A tryptophan on a helix, with glutamates and lysines for neighbours, marks this site on a DUF771 domain-containing protein from Staphylococcus. The site spans helices and an adjoining loop, and the binder is a nanobody. All structures and changes in binding described here come from computation, not experiment.

Target sequence: MTTKTWWSMEDLMNESNESRKWIKDNLIKNEEVWKEIESFSYLPKHNNDEYRFVGTKMRAFLENNFKRLKEG

Starting nanobody: QVQLQESGGGLVQAGGSLRLSCAASGSDSFLDIMGWYRQAPGKQRELVAHSVGPTYTEYADSVKGRFTISRDNAKNTVYLQMNSLKPEDTAVYYCNAKEHGSGGTVYSYWGQGTQVTVSS

Residues are numbered sequentially along each chain, not by an antibody scheme. Each round edits the parent, the best design so far.

## Round 1: position 56

What does Tyr56 to Pro do in the binder's CDR2? Predicted affinity falls. The tyrosine lies against the target's Lys45, whereas proline makes no lasting contact. The binder's neighbouring Thr55 also loses its hydrogen bond to the target's Trp34, so proline may disturb the loop as well as remove a ring. Tyr56 stays.

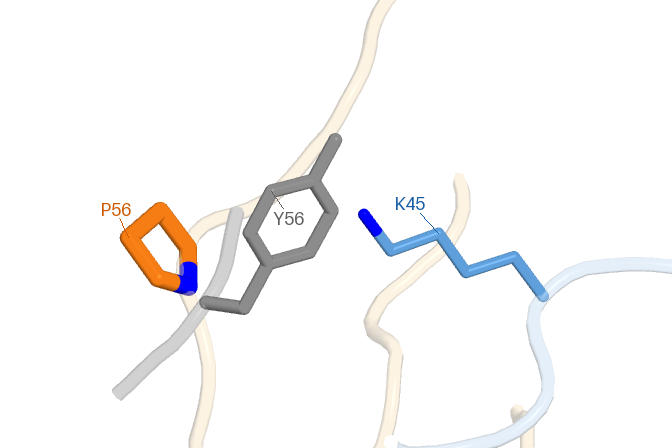
Tyr56 to Pro beside the target's Lys45, with the old side chain gray, the new one orange and the target blue. Here and below, any dashes link polar atoms that lie close in one sampled model; some don't hold up in repeat predictions, and the text doesn't count them.

## Round 2: position 30

How does Phe30 to Tyr fare in CDR1? It is predicted to strengthen binding. Both residues rest against the target's Lys24, Ile28 and Lys29, with backbone hydrogen bonds to Lys24 and Asp25. The unchanged contacts do not explain the gain, though a hydroxyl may suit these polar surroundings. Tyr30 joins the parent.

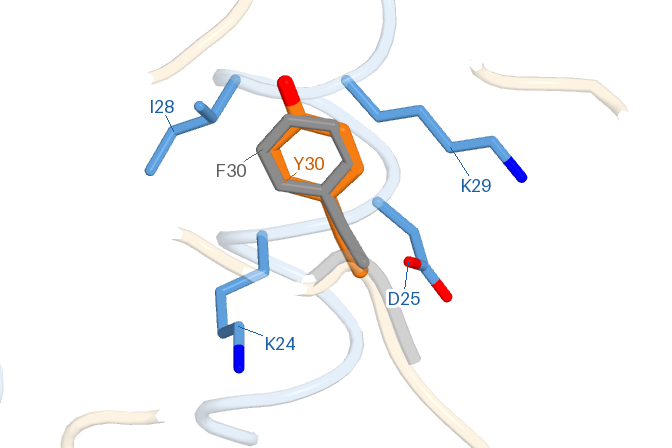
Phe30 to Tyr with the target's Lys24, Asp25, Ile28 and Lys29.

## Round 3: position 50

Does His50 to Tyr, in CDR2, make a difference? The edit is predicted to be harmless, with no clear benefit. Histidine only grazes the target's Lys45, and tyrosine only grazes Lys45 and His46. The position seems too peripheral for this swap to matter, and His50 is retained.

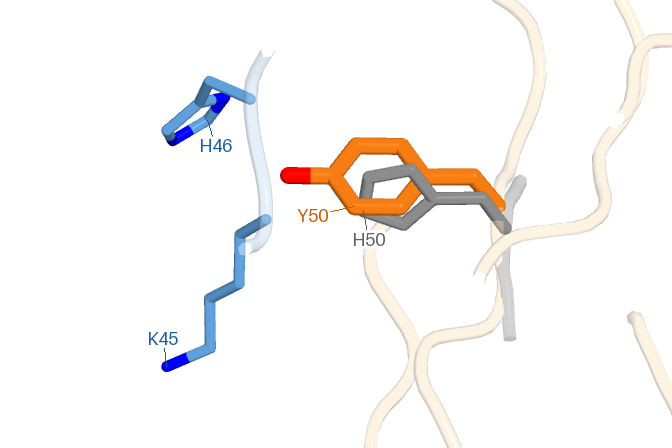
His50 to Tyr near the target's Lys45 and His46.

## Round 4: position 30

What follows from Tyr30 to His? Predicted binding is weaker. Histidine still meets the target's Lys24 and Lys29 but loses Ile28 and the backbone hydrogen bonds. The salt bridge from the binder's Glu99 to Lys24 goes too. A smaller, more polar ring probably fills this spot less well, and the parent keeps Tyr30.

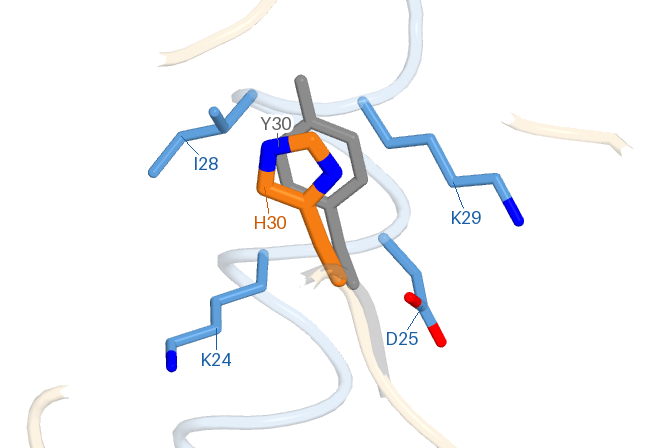
Tyr30 to His with the target's Lys24, Asp25, Ile28 and Lys29.

## Round 5: position 56

What happens with Tyr56 to Asn? Predicted affinity decreases sharply. Asparagine scarcely reaches the target's Lys45, and the binder's Pro54 and Thr55 lose, respectively, contact with Glu31 and the hydrogen bond to Trp34. Proline caused the same losses, suggesting that the tyrosine ring helps seat CDR2. The edit is dropped.

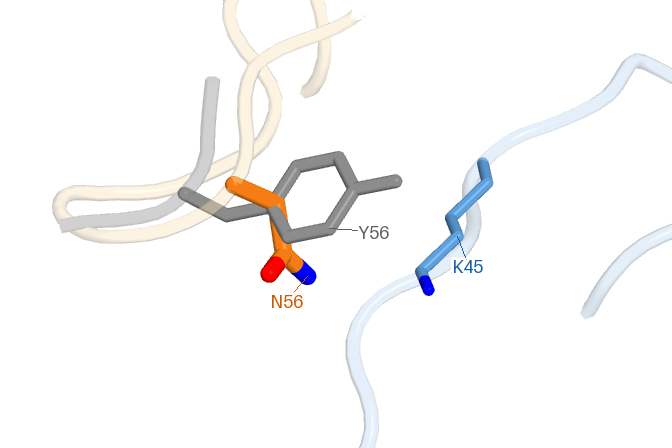
Tyr56 to Asn beside the target's Lys45.

## Round 6: position 55

How does the design respond to Thr55 to Val, in CDR2? Predicted binding is much weaker, and the modelled complex is too uncertain for its contacts to be read. Threonine touches the target's Trp34 and hydrogen-bonds to it. Valine is similar in shape but has a methyl in place of the hydroxyl, so that bond is probably important. Thr55 remains.

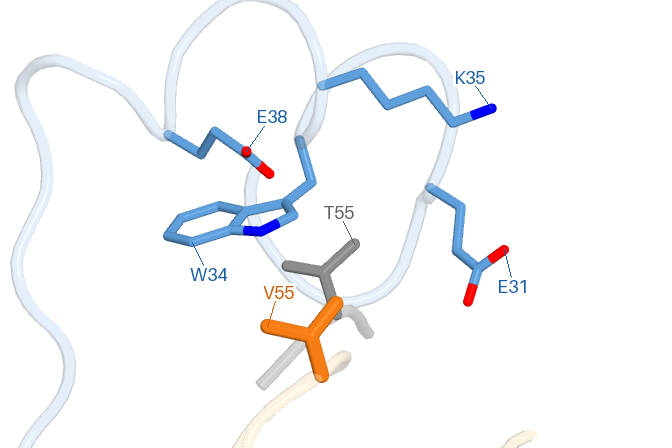
Thr55 to Val with the target's Glu31, Trp34, Lys35 and Glu38.

## Round 7: position 30

What is the effect of Tyr30 to Ile? It is predicted to weaken binding. Like histidine, isoleucine keeps the target's Lys24 and Lys29 but gives up Ile28 and the backbone hydrogen bonds. Hydrophobicity alone appears insufficient, and the reach of a six-membered aromatic ring may be what counts. The parent is unchanged.

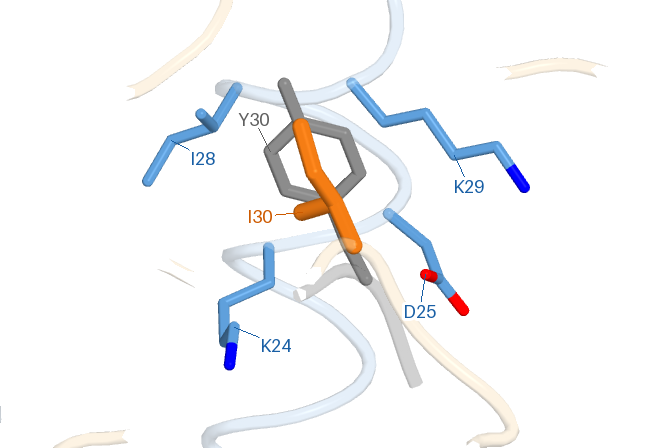
Tyr30 to Ile with the target's Lys24, Asp25, Ile28 and Lys29.

## Round 8: position 52

Where does Val52 to Tyr, in CDR2, lead? Predicted affinity falls steeply. Valine nestles against the target's Leu43 and Lys45, while tyrosine holds only Lys45. The binder's Tyr56 gains a hydrogen bond to the target's Glu38, but Tyr30 loses its backbone bonds. The ring is probably too bulky here, so Val52 stays.

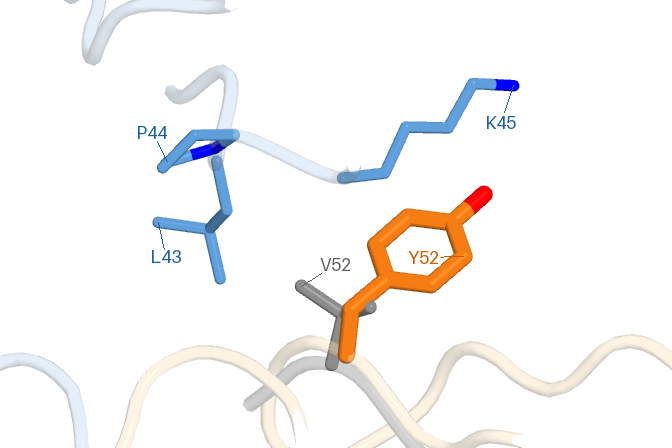
Val52 to Tyr with the target's Leu43, Pro44 and Lys45.

## Round 9: position 28

What comes of Asp28 to Arg, in CDR1? Predicted affinity is about the same. Aspartate bonds to the target's Lys21 through its backbone, and arginine has no persistent contact. Nearby, the binder's Tyr30 trades a backbone bond to the target's Lys24 for one to Lys29. Such exchanges may offset the loss, but the parent keeps Asp28.

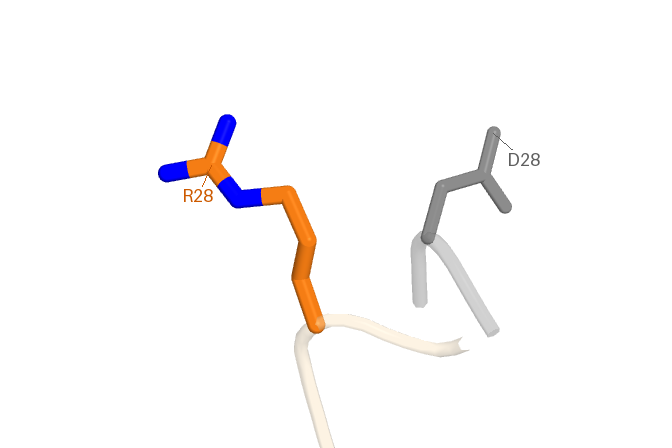
Asp28 to Arg, with the old binder laid onto the new pose and no target residue close enough to draw.

## Round 10: position 54

How does Pro54 to Lys turn out in CDR2? The edit is predicted to be very harmful. Proline fits against the target's Ile28, Glu31 and Trp34. Lysine still touches Ile28 and Trp34, and adds a salt bridge to Glu31 and a hydrogen bond to the Ile28 backbone. Yet the binder's Thr55 loses its bond to Trp34. Proline's compact, rigid shape may be worth more than a charge pair, and it is retained.

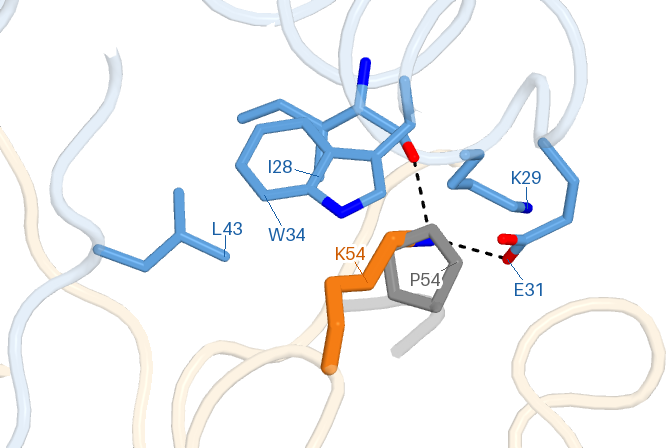
Pro54 to Lys with the target's Ile28, Lys29, Glu31, Trp34 and Leu43.

## Round 11: position 100

What does His100 to Tyr do in CDR3? Predicted affinity rises. Tyrosine preserves histidine's contact with the target's Pro44 and its hydrogen bond to the His46 backbone, and now also leans on His46. The larger ring probably covers this target loop better, enough to outweigh the lost salt bridge between the binder's Glu99 and the target's Lys24. Tyr100 is carried forward.

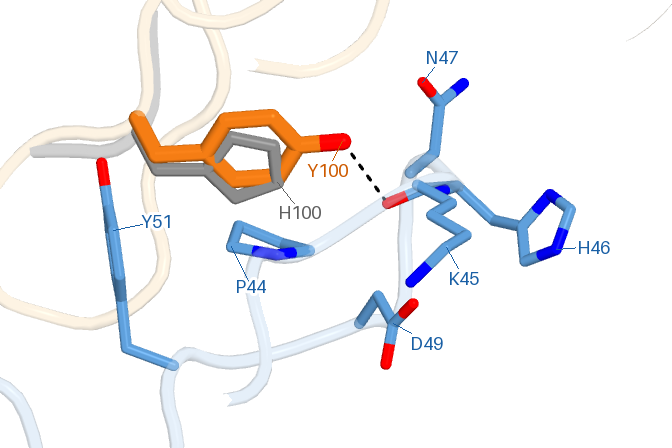
His100 to Tyr beside the target's loop, including Pro44, His46 and Tyr51.

## Round 12: position 33

What happens with Ile33 to Tyr, in CDR1? Predicted affinity increases. Either side chain lies against the target's Lys45, but a flat ring may suit lysine's long hydrocarbon stem better. The gain could also be indirect: the binder's Asp32 and Tyr100 both settle against the target's Tyr51, and the Tyr100 backbone bonds to Arg20. Tyr33 enters the parent.

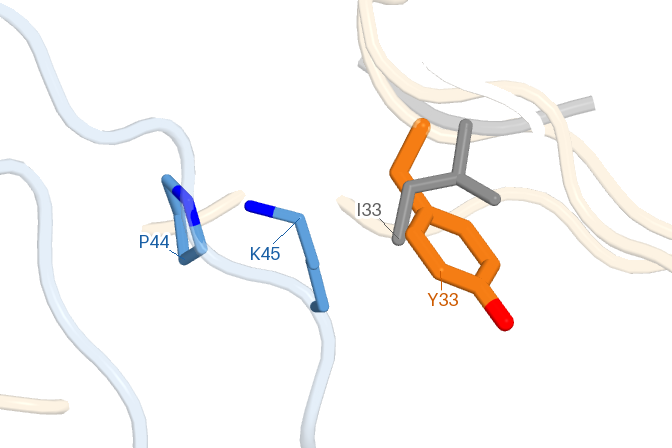
Ile33 to Tyr with the target's Pro44 and Lys45.

## Round 13: position 54

How does Pro54 to Leu fare? It is predicted to weaken binding greatly. Leucine merely brushes the target's Ile28 and Lys29, abandoning Glu31 and Trp34, and the binder's Thr55 no longer rests on Trp34. A larger hydrophobic side chain seems no substitute for proline's shape. Pro54 stays.

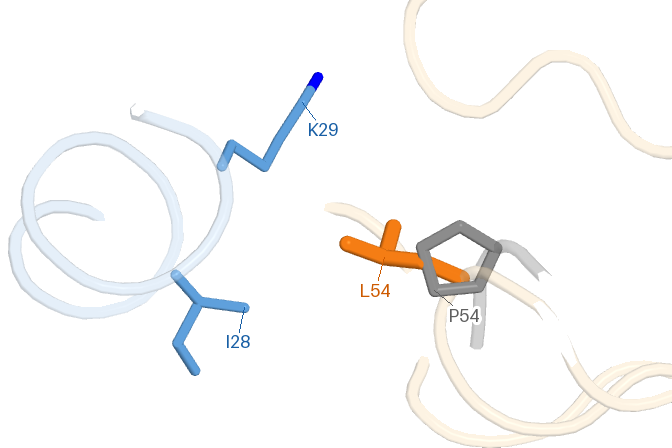
Pro54 to Leu near the target's Ile28 and Lys29, with the old binder laid onto the new pose.

## Round 14: position 29

What follows from Ser29 to Arg, in CDR1? Predicted affinity decreases markedly. Serine sits against the target's Lys21, whereas arginine brings its positive charge near the target's Lys29. The binder's Asp28 and Tyr30 lose their backbone bonds to Lys21 and Lys24, respectively. Repulsion and added bulk are plausible causes, and the edit is discarded.

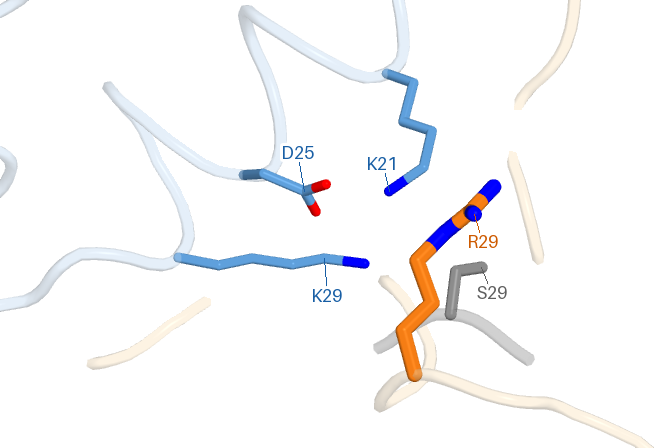
Ser29 to Arg with the target's Lys21, Asp25 and Lys29, the old binder laid onto the new pose.

## Round 15: position 33

What is the effect of Tyr33 to Gly? Predicted binding is far weaker. With no side chain, the position lets go of the target's Lys45. The binder's Tyr100 picks up Lys45 but loses Tyr51 and Arg20, and Asp32 no longer rests on Tyr51. This undoes the gains of round 12, suggesting that the ring also organizes its neighbours. Tyr33 remains.

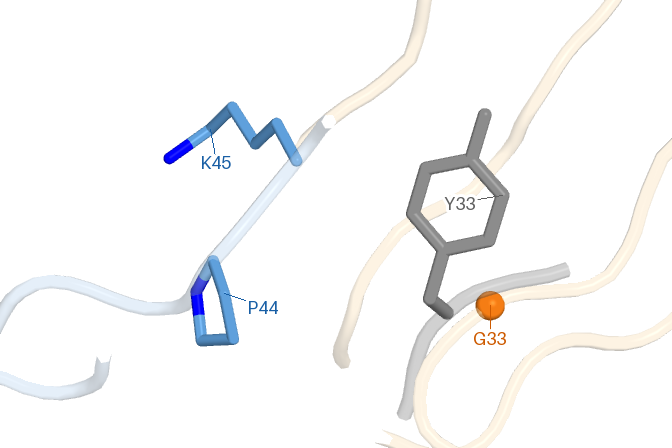
Tyr33 to Gly with the target's Pro44 and Lys45.

## Round 16: position 33

How does the design respond to Tyr33 to Asp? Predicted affinity falls. Aspartate only skims the target's Pro44 and Lys45, forming no salt bridge, and the binder's Tyr100 loses its bond to the target's His46 backbone. From this position, covering the lysine apparently matters more than matching its charge. The parent keeps Tyr33.

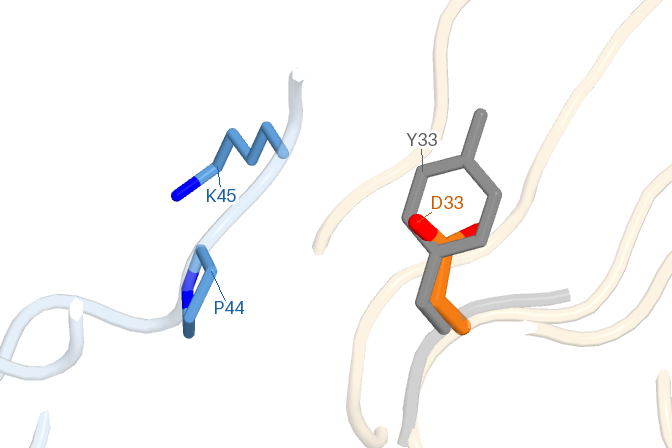
Tyr33 to Asp with the target's Pro44 and Lys45.

## Round 17: position 54

What comes of Pro54 to Gly? The edit is predicted to be strongly harmful. Glycine keeps none of proline's hold on the target's Ile28, Glu31 and Trp34, and the binder shifts. Its Tyr33 and Val52 find new contacts on the target's loop, while Tyr30 slips off Ile28. As with lysine and leucine, losing the rigid ring is the likely cause, and Pro54 is kept.

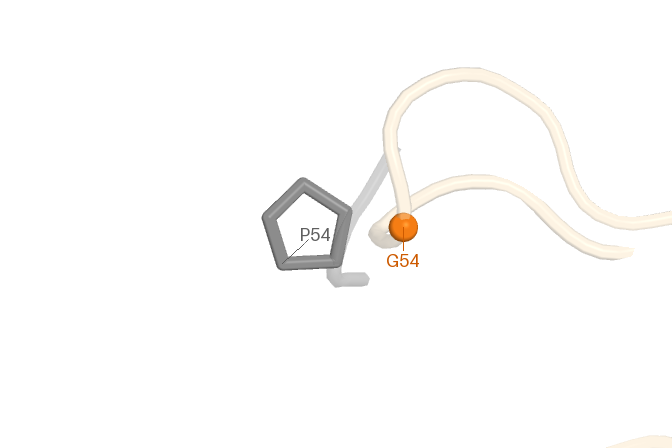
Pro54 to Gly, with the old binder laid onto the new pose and no target residue close enough to draw.

## What the predictions favor

The best design carries Phe30 to Tyr, His100 to Tyr and Ile33 to Tyr. Its predicted binding is much stronger than that of the starting nanobody, and its interface is modelled with confidence.

Final nanobody: QVQLQESGGGLVQAGGSLRLSCAASGSDSYLDYMGWYRQAPGKQRELVAHSVGPTYTEYADSVKGRFTISRDNAKNTVYLQMNSLKPEDTAVYYCNAKEYGSGGTVYSYWGQGTQVTVSS

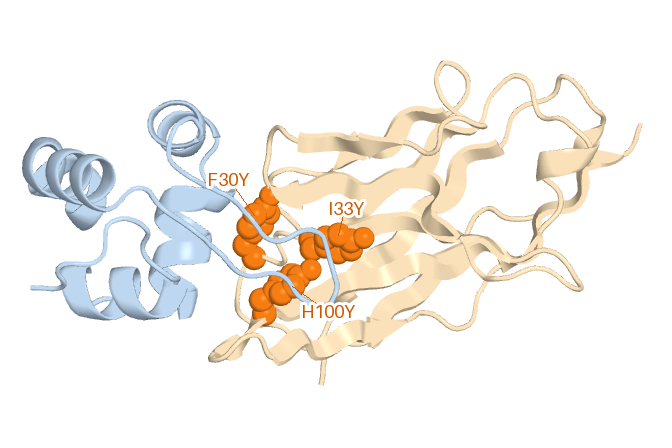
The final complex, with the target pale blue, the binder pale orange and the side chains that differ from the start as orange spheres.

The predictions favor aromatic rings laid against this target's lysines and its loop. The binder's Tyr30 covers the target's Lys24, Ile28 and Lys29, its Tyr33 and Tyr56 meet Lys45, and its Tyr100 spans the target's Pro44, His46, Asp49 and Tyr51.

In CDR2 they also favor compact, precisely shaped residues: valine at 52 against the target's Leu43, proline at 54 against Ile28 and Trp34, and threonine at 55, whose hydroxyl can bond to Trp34 and Glu38. Binder positions 28 and 50 each tolerate the one swap tried.

The predictions argue against shrinking the rings at binder positions 30, 33 and 56, adding bulk at 52, replacing Pro54, removing the hydroxyl at 55, or putting a large positive side chain at 29. Even on this highly charged site, an opposite charge at 33 or 54 is predicted to do less for binding than a close fit.